Student: An arginine juts from a helix of the target, a YdhG-like domain-containing protein from Saccharospirillum salsuginis. How does the nanobody meet it?

Target: MGQLALDWYRQAYACGGDITEVMHDGQPTLCVEGAAFVYVDVFSAHANLGFFQGAELPDPSNLLEGKGRFMRHVKLRVGAEVDEAALRELILAAYDDVKTRLKLDADV

Starting nanobody: QVQLQESGGGLVQAGGSLRLSCAASGSISSTYALTWYRQAPGKQREWVATMKYDGVPVYASSVEGRFTLSRDNAKNTVYLQMNSLKPEDTAVYYCNLYINKKSYWGQGTQVTVSS

Folding the sequences together gives this model.
Amino acid sequence: MGQLALDWYRQAYACGGDITEVMHDGQPTLCVEGAAFVYVDVFSAHANLGFFQGAELPDPSNLLEGKGRFMRHVKLRVGAEVDEAALRELILAAYDDVKTRLKLDADV
Amino acid sequence: QVQLQESGGGLVQAGGSLRLSCAASGSISSTYALTWYRQAPGKQREWVATMKYDGVPVYASSVEGRFTLSRDNAKNTVYLQMNSLKPEDTAVYYCNLYINKKSYWGQGTQVTVSS
Repeated sequence: MGQLALDWYRQAYACGGDITEVMHDGQPTLCVEGAAFVYVDVFSAHANLGFFQGAELPDPSNLLEGKGRFMRHVKLRVGAEVDEAALRELILAAYDDVKTRLKLDADV
Repeated sequence: QVQLQESGGGLVQAGGSLRLSCAASGSISSTYALTWYRQAPGKQREWVATMKYDGVPVYASSVEGRFTLSRDNAKNTVYLQMNSLKPEDTAVYYCNLYINKKSYWGQGTQVTVSS
């Protein structure tokens, strides 16, 4: 279970050279300039790849779950197939989103 | 406007080594991120490793410690040194270049690892 989550977390980390890693509430979390965009949470039977602004992301393959105002996640299970191309696109979109939000905040 | 050419694939016995190359040509800036993927028959394309545009390599857990990325900026080429090869590394290896929110793909190079 941990290796599946680690590989997706690493792909998110690989999106840009400006990404930093922190521990947030015991969860590995990826940030750009202090703004969190992805976390990983590992359980005994599955892992969640979480998206802090998931509600604002394009999700044409309907990978995102969750009922929060902004937070969404993709549930990962060993042996369960996920559309890996769609998940990679979602991760790239999350990175682009956090970069865009930082630009808008700086301009205000 | 960007073309990628993989090379260096072949047949090798388990425990052996290969070095793959991905040469980029066309309208490319001096900085870019390059990713290796692989696809075995009947499986989805799998992430292998990424050379981030700042020169930091990141590897999938299945290849970490065995595969090494390097880059020659003068040749616009990224290399994937594959050591301690296993039969499960058998796949077509593709390079992918991500520039300005666009992906460019090469044609692929076959790697076959016999037991």

Tutor: That is Arg10, numbering each chain sequentially rather than by an antibody scheme. The nanobody's Trp47 and Val58 lie against it, the Tyr59 backbone hydrogen-bonds to it, and Glu64 forms a salt bridge. Nearby, CDR2 covers the target's Tyr13 to Gly17, while CDR3 reaches its Leu92 and Asp96. All structures and binding effects here are computed, not measured.

Student: Good or bad for binding: the nanobody's Ser29 to Phe, Tyr98 to Arg and Lys101 to Arg?

Tutor: Good, as predicted. Arg98 still rests on the target's Leu92 and adds salt bridges to Glu89 and Asp96. Arg101 pairs with Asp96 too and hydrogen-bonds to Thr100, while Phe29 makes no lasting contact. Matching an acidic patch probably helps, though no mutation is isolated. This becomes the parent sequence, the best so far and the basis for comparison.

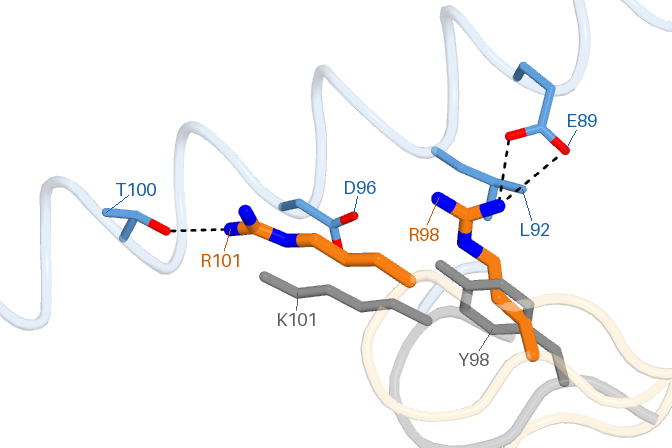
Tyr98 to Arg and Lys101 to Arg by Glu89, Leu92, Asp96 and Thr100, with old side chains gray, new ones orange and target residues blue. The close-ups each come from a single predicted structure, whose polar contacts are dashed; the description keeps to bonds found in a majority of the models.

Student: Predict the outcome of Tyr53 to Trp, Asp54 to Glu and Arg98 to Met on complex formation.

Tutor: It is predicted to be strongly disfavoured, with no reliable placement, so the parent stays. Methionine cannot keep Arg98's salt bridges, but larger side chains beside the target's Gly16 and Gly17 could also be responsible.

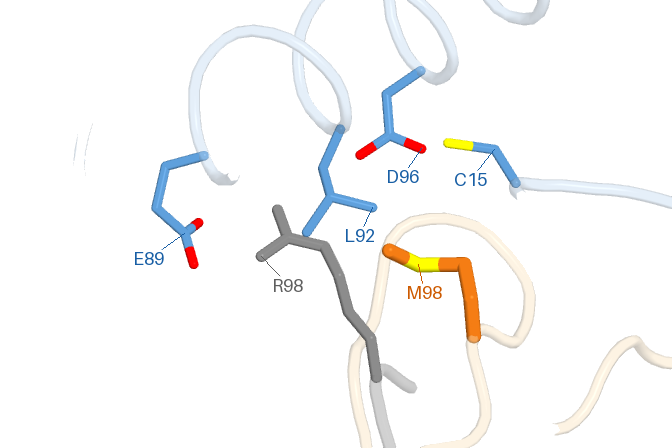
Arg98 to Met near the target's Glu89, Leu92 and Asp96.

Student: Does binding rise after Lys52 to Ser?

Tutor: No, predicted binding falls sharply, and no dependable pose emerges. Lys52 lies over the target's Ala14 and hydrogen-bonds to the backbone of Tyr13 and Gly16. Carbonyls at a helix end suit a positive amine, and serine presumably cannot reach them. Lysine stays.

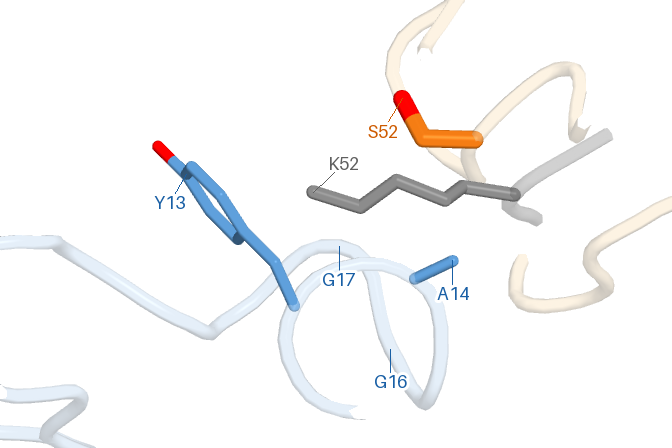
Lys52 to Ser beside the target's Tyr13, Ala14 and Gly16.

Student: Are Tyr32 to Asn, Tyr53 to Arg and Asp54 to Asn deleterious together?

Tutor: No, they are predicted to be advantageous, and all join the parent sequence. Tyr53 lay on the target's Gly16 and Gly17, whereas Arg53 reaches Val108 and forms a salt bridge with Asp107. Residue 54 still only grazes Gly17, and residue 32 has no regular partner. The credit cannot be divided.

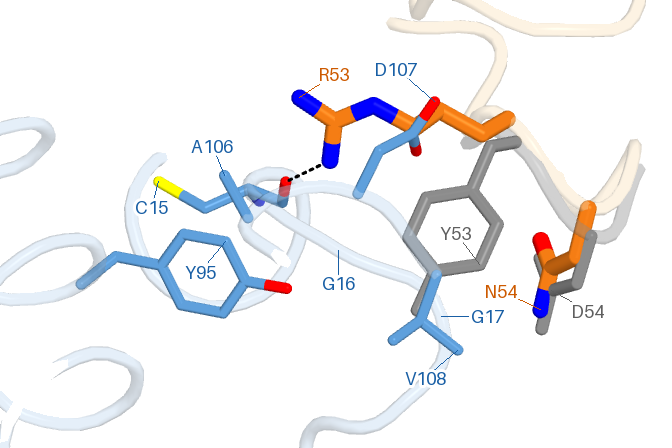
Tyr53 to Arg and Asp54 to Asn near the target's Gly17, Asp107 and Val108.

Student: Does Thr31 to Val favour binding or disfavour it?

Tutor: It heavily disfavours predicted binding and is dropped. The mutant finds no convincing pose, yet Thr31 has no stable target contact to lose. Perhaps its hydroxyl helps shape CDR1; the contacts do not say.

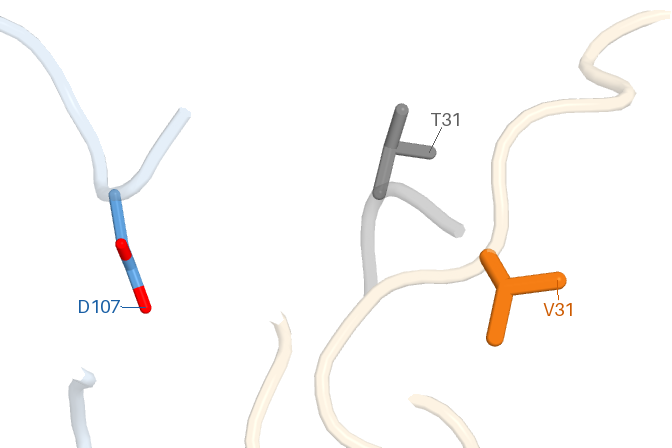
Thr31 to Val, with the target's Asp107.

Student: Good or bad for binding: Arg53 to Ser?

Tutor: Good, the prediction says, and serine enters the parent sequence. The contacts with the target's Asp107 and Val108 vanish, leaving a light brush with Gly17, and Arg98 loses its bridge to Glu89. These losses do not explain a gain, but they suggest that both bridges are dispensable.

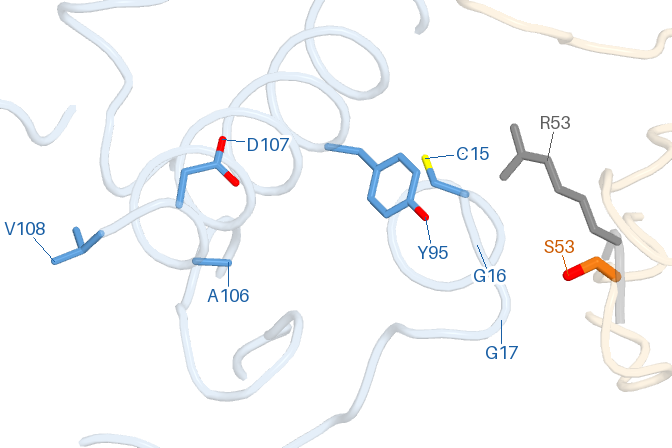
Arg53 to Ser near the target's Gly17, Asp107 and Val108.

Student: What would Tyr59 to Asp do to complex formation?

Tutor: It is predicted to be greatly disfavoured, so tyrosine remains. The backbone hydrogen bond to the target's Arg10 survives, and Arg98 even regains Glu89. The contacts leave this unexplained, though the ring may support the nanobody's own structure.

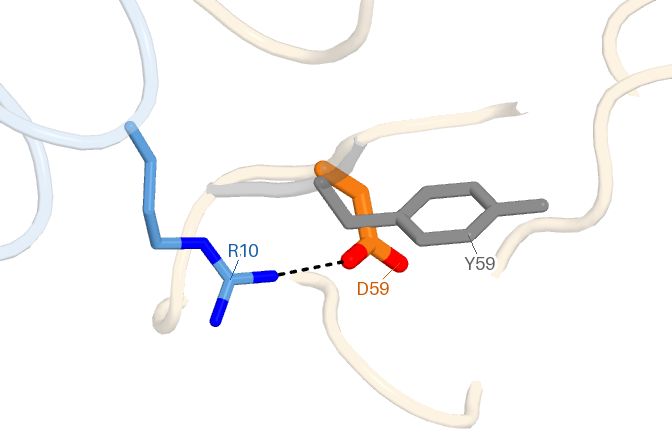
Tyr59 to Asp beside the target's Arg10.

Student: Determine whether binding rises after Lys52 to Tyr, Ser53 to Asp and Asn54 to Glu.

Tutor: No, it falls steeply in the prediction, without a credible pose, and the parent stands. Lys52's amine is gone, as is Asn54, which in the parent hydrogen-bonds to the target's Gly17 backbone. Acids may also suit this carbonyl-lined turn poorly.

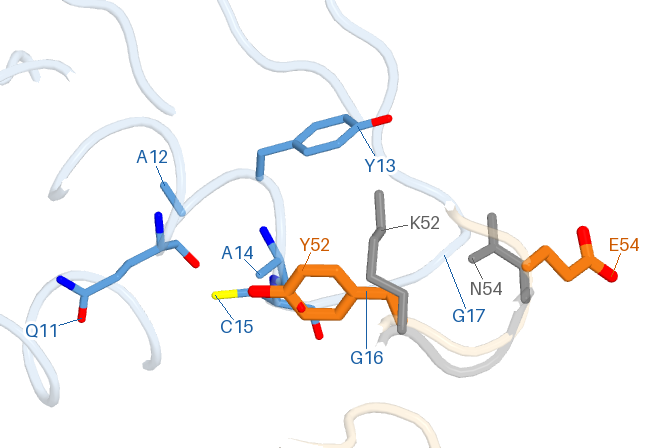
Lys52 to Tyr and Asn54 to Glu, overlaid on the parent's pose by the target's Tyr13 to Gly17.

Student: Is it deleterious to combine Lys52 to Arg, Val58 to Asp and Tyr59 to Val?

Tutor: Yes, severely so by prediction, and none is kept. Arg52 touches the target's Tyr13 and Ala14 but misses lysine's backbone bonds. Asp58 gains a salt bridge to Arg10 while giving up Tyr13 and Ala14, and Val59 retains the backbone bond to Arg10. The new charge pair apparently cannot make up the losses.

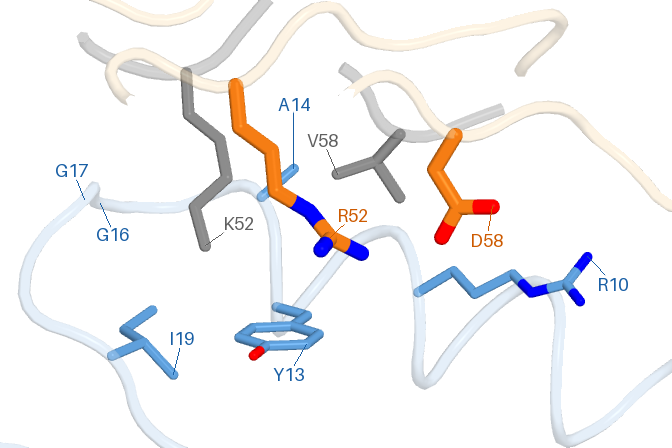
Lys52 to Arg and Val58 to Asp around the target's Arg10, Tyr13 and Ala14.

Student: Does Ile99 to Gln favour binding or disfavour it?

Tutor: It favours predicted binding and joins the parent sequence. Neither residue holds a contact with the target, so any effect is probably indirect, perhaps through the shape of CDR3.

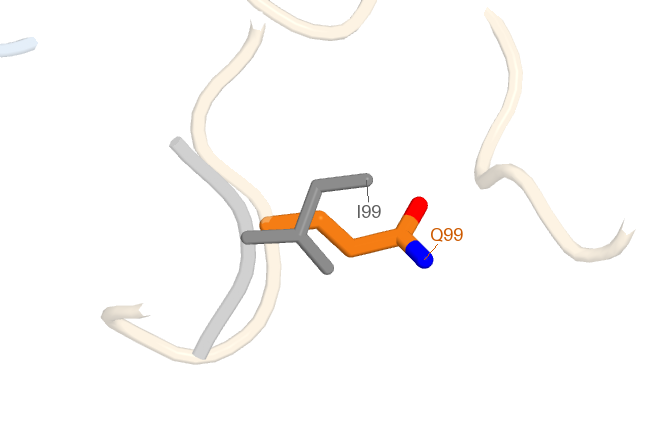
Ile99 to Gln, with no target residue close enough to draw.

Student: Good or bad: Thr50 to Ile, Tyr59 to Trp and Arg101 to Ser?

Tutor: Very bad for predicted binding, with no trustworthy pose, so the parent is unchanged. Isoleucine may crowd the target's Ala14, where Thr50 sits, and serine is probably too short to replace Arg101 at Asp96 and Thr100. Losing Tyr59 could also matter.

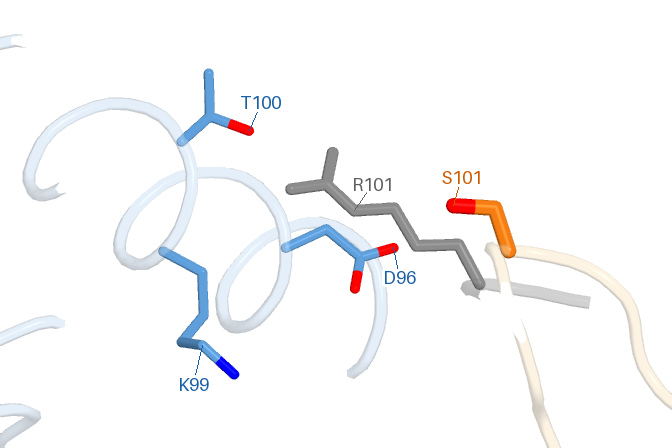
Arg101 to Ser, overlaid on the parent's pose near the target's Asp96 and Thr100.

Student: Predict how Lys52 to Leu, Asn54 to Asp and Gln99 to Ile affect complex formation.

Tutor: It is predicted to be strongly disfavoured, with the placement uncertain, and all are discarded. Leucine's side chain cannot hydrogen-bond to the target's Tyr13 and Gly16 backbone. Aspartate lacks the amide that can donate a bond to Gly17, and Ile99 undoes an earlier gain.

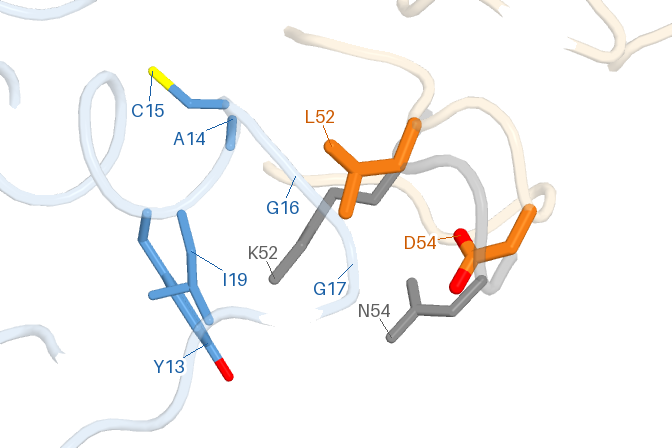
Lys52 to Leu and Asn54 to Asp by the target's Tyr13, Gly16 and Gly17.

Student: Does binding rise after Lys52 to Arg, Tyr59 to Arg and Arg101 to His?

Tutor: No, computed binding drops a long way, and the parent stays. Arg52 hydrogen-bonds to the target's Tyr13 and the backbone of Gly16 and Ile19, and Arg59 keeps the backbone bond to Arg10. His101 bonds to Asp96 but loses Thr100. With so much preserved, the contacts hardly account for the drop.

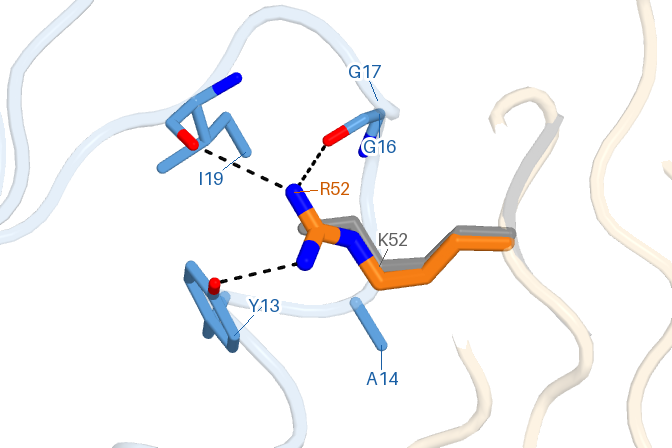
Lys52 to Arg among the target's Tyr13, Gly16 and Ile19.

Student: Are Lys52 to Arg, Val58 to Leu and Tyr59 to Asp deleterious?

Tutor: Yes, they are predicted to be highly deleterious and are not retained. The nanobody shifts to another pose, where Arg52 pairs with the target's Asp41, Leu58 meets Leu6 and Pro28, and Asp59 forms a salt bridge with Arg10. Both Arg52 and Leu58 leave Tyr13 and Ala14, and their new partners seem poor substitutes.

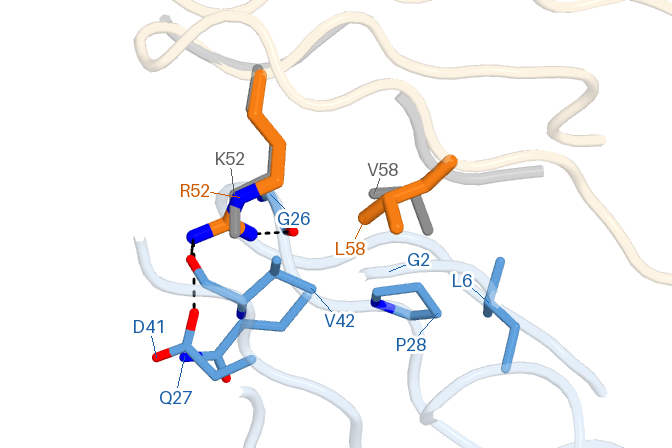
Lys52 to Arg and Val58 to Leu, with the parent overlaid on the mutant's pose near the target's Leu6, Pro28 and Asp41.

Student: Does Val58 to Asp alone favour binding or disfavour it?

Tutor: It greatly disfavours modelled binding, leaving no well-defined pose, so valine stays. Val58 nestles against the target's Arg10, Tyr13 and Ala14. Despite the arginine's charge, this spot seems to suit a compact nonpolar group.

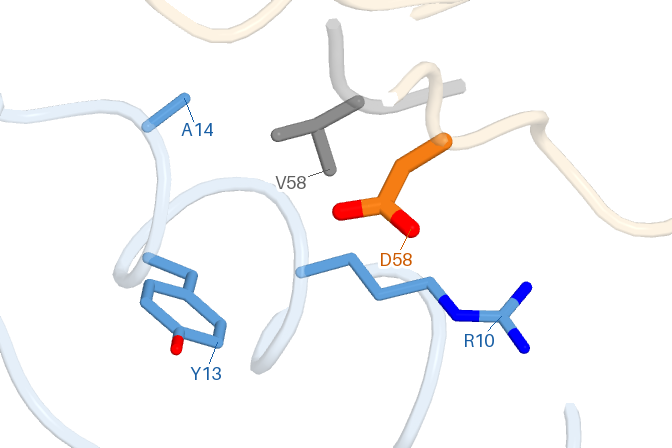
Val58 to Asp against the target's Arg10, Tyr13 and Ala14.

Student: Good or bad for binding: Val58 to Leu, Tyr59 to Glu and Arg101 to Met?

Tutor: Predicted to be very bad, so the parent holds. Leu58 keeps the target's Tyr13 and Ala14 but loses Arg10, and Lys52 slips off Tyr13. Glu59 preserves the backbone bond, while Met101 touches Asp96 without bonding to Thr100. Any of the mutations could contribute.

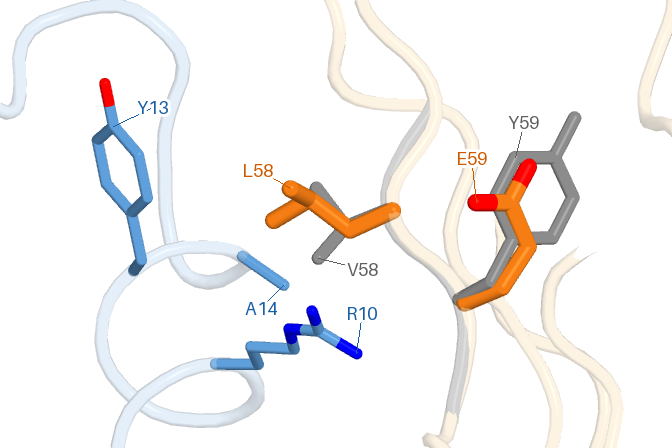
Val58 to Leu and Tyr59 to Glu near the target's Arg10, Tyr13 and Ala14.

Student: Which design is best overall?

Tutor: The current parent, predicted to bind far better than the start, with a confidently modelled interface. It carries Phe29, Asn32, Ser53, Asn54, Arg98, Gln99 and Arg101.

Final nanobody: QVQLQESGGGLVQAGGSLRLSCAASGSIFSTNALTWYRQAPGKQREWVATMKSNGVPVYASSVEGRFTLSRDNAKNTVYLQMNSLKPEDTAVYYCNLRQNRKSYWGQGTQVTVSS

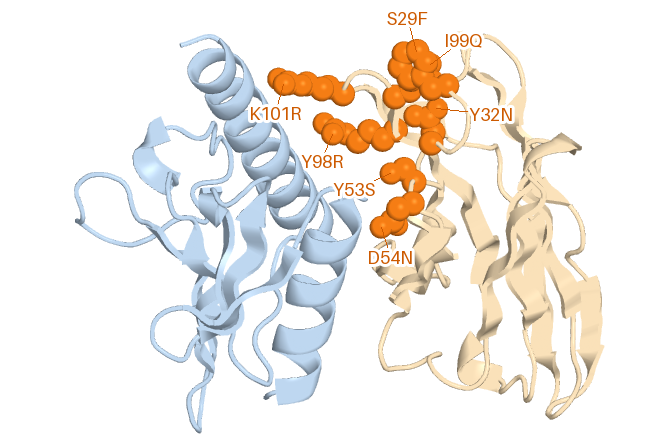
The final complex, target pale blue and nanobody pale orange, with side chains changed from the start as orange spheres.

Student: So what does this target want from a binder?

Tutor: The predictions favour Lys52 reaching the backbone of the target's Tyr13 and Gly16, and compact Val58 against Arg10, Tyr13 and Ala14. They prefer serine to arginine at nanobody position 53. Asn54 at the target's Gly17, and Arg98 and Arg101 at its Asp96, also look suitable, though each changes only alongside other mutations. The framework completes the interface, with Trp47 and Glu64 at the target's Arg10, Ser61 at Asp7, Tyr37 at Arg88 and Gln44 at Val82 and Glu84.

They also favour the nanobody's Thr31, Tyr59 and Gln99, for reasons the contacts do not reveal. They argue against shortening Lys52, and against acids at 58 or 59, however inviting the target's Arg10 looks.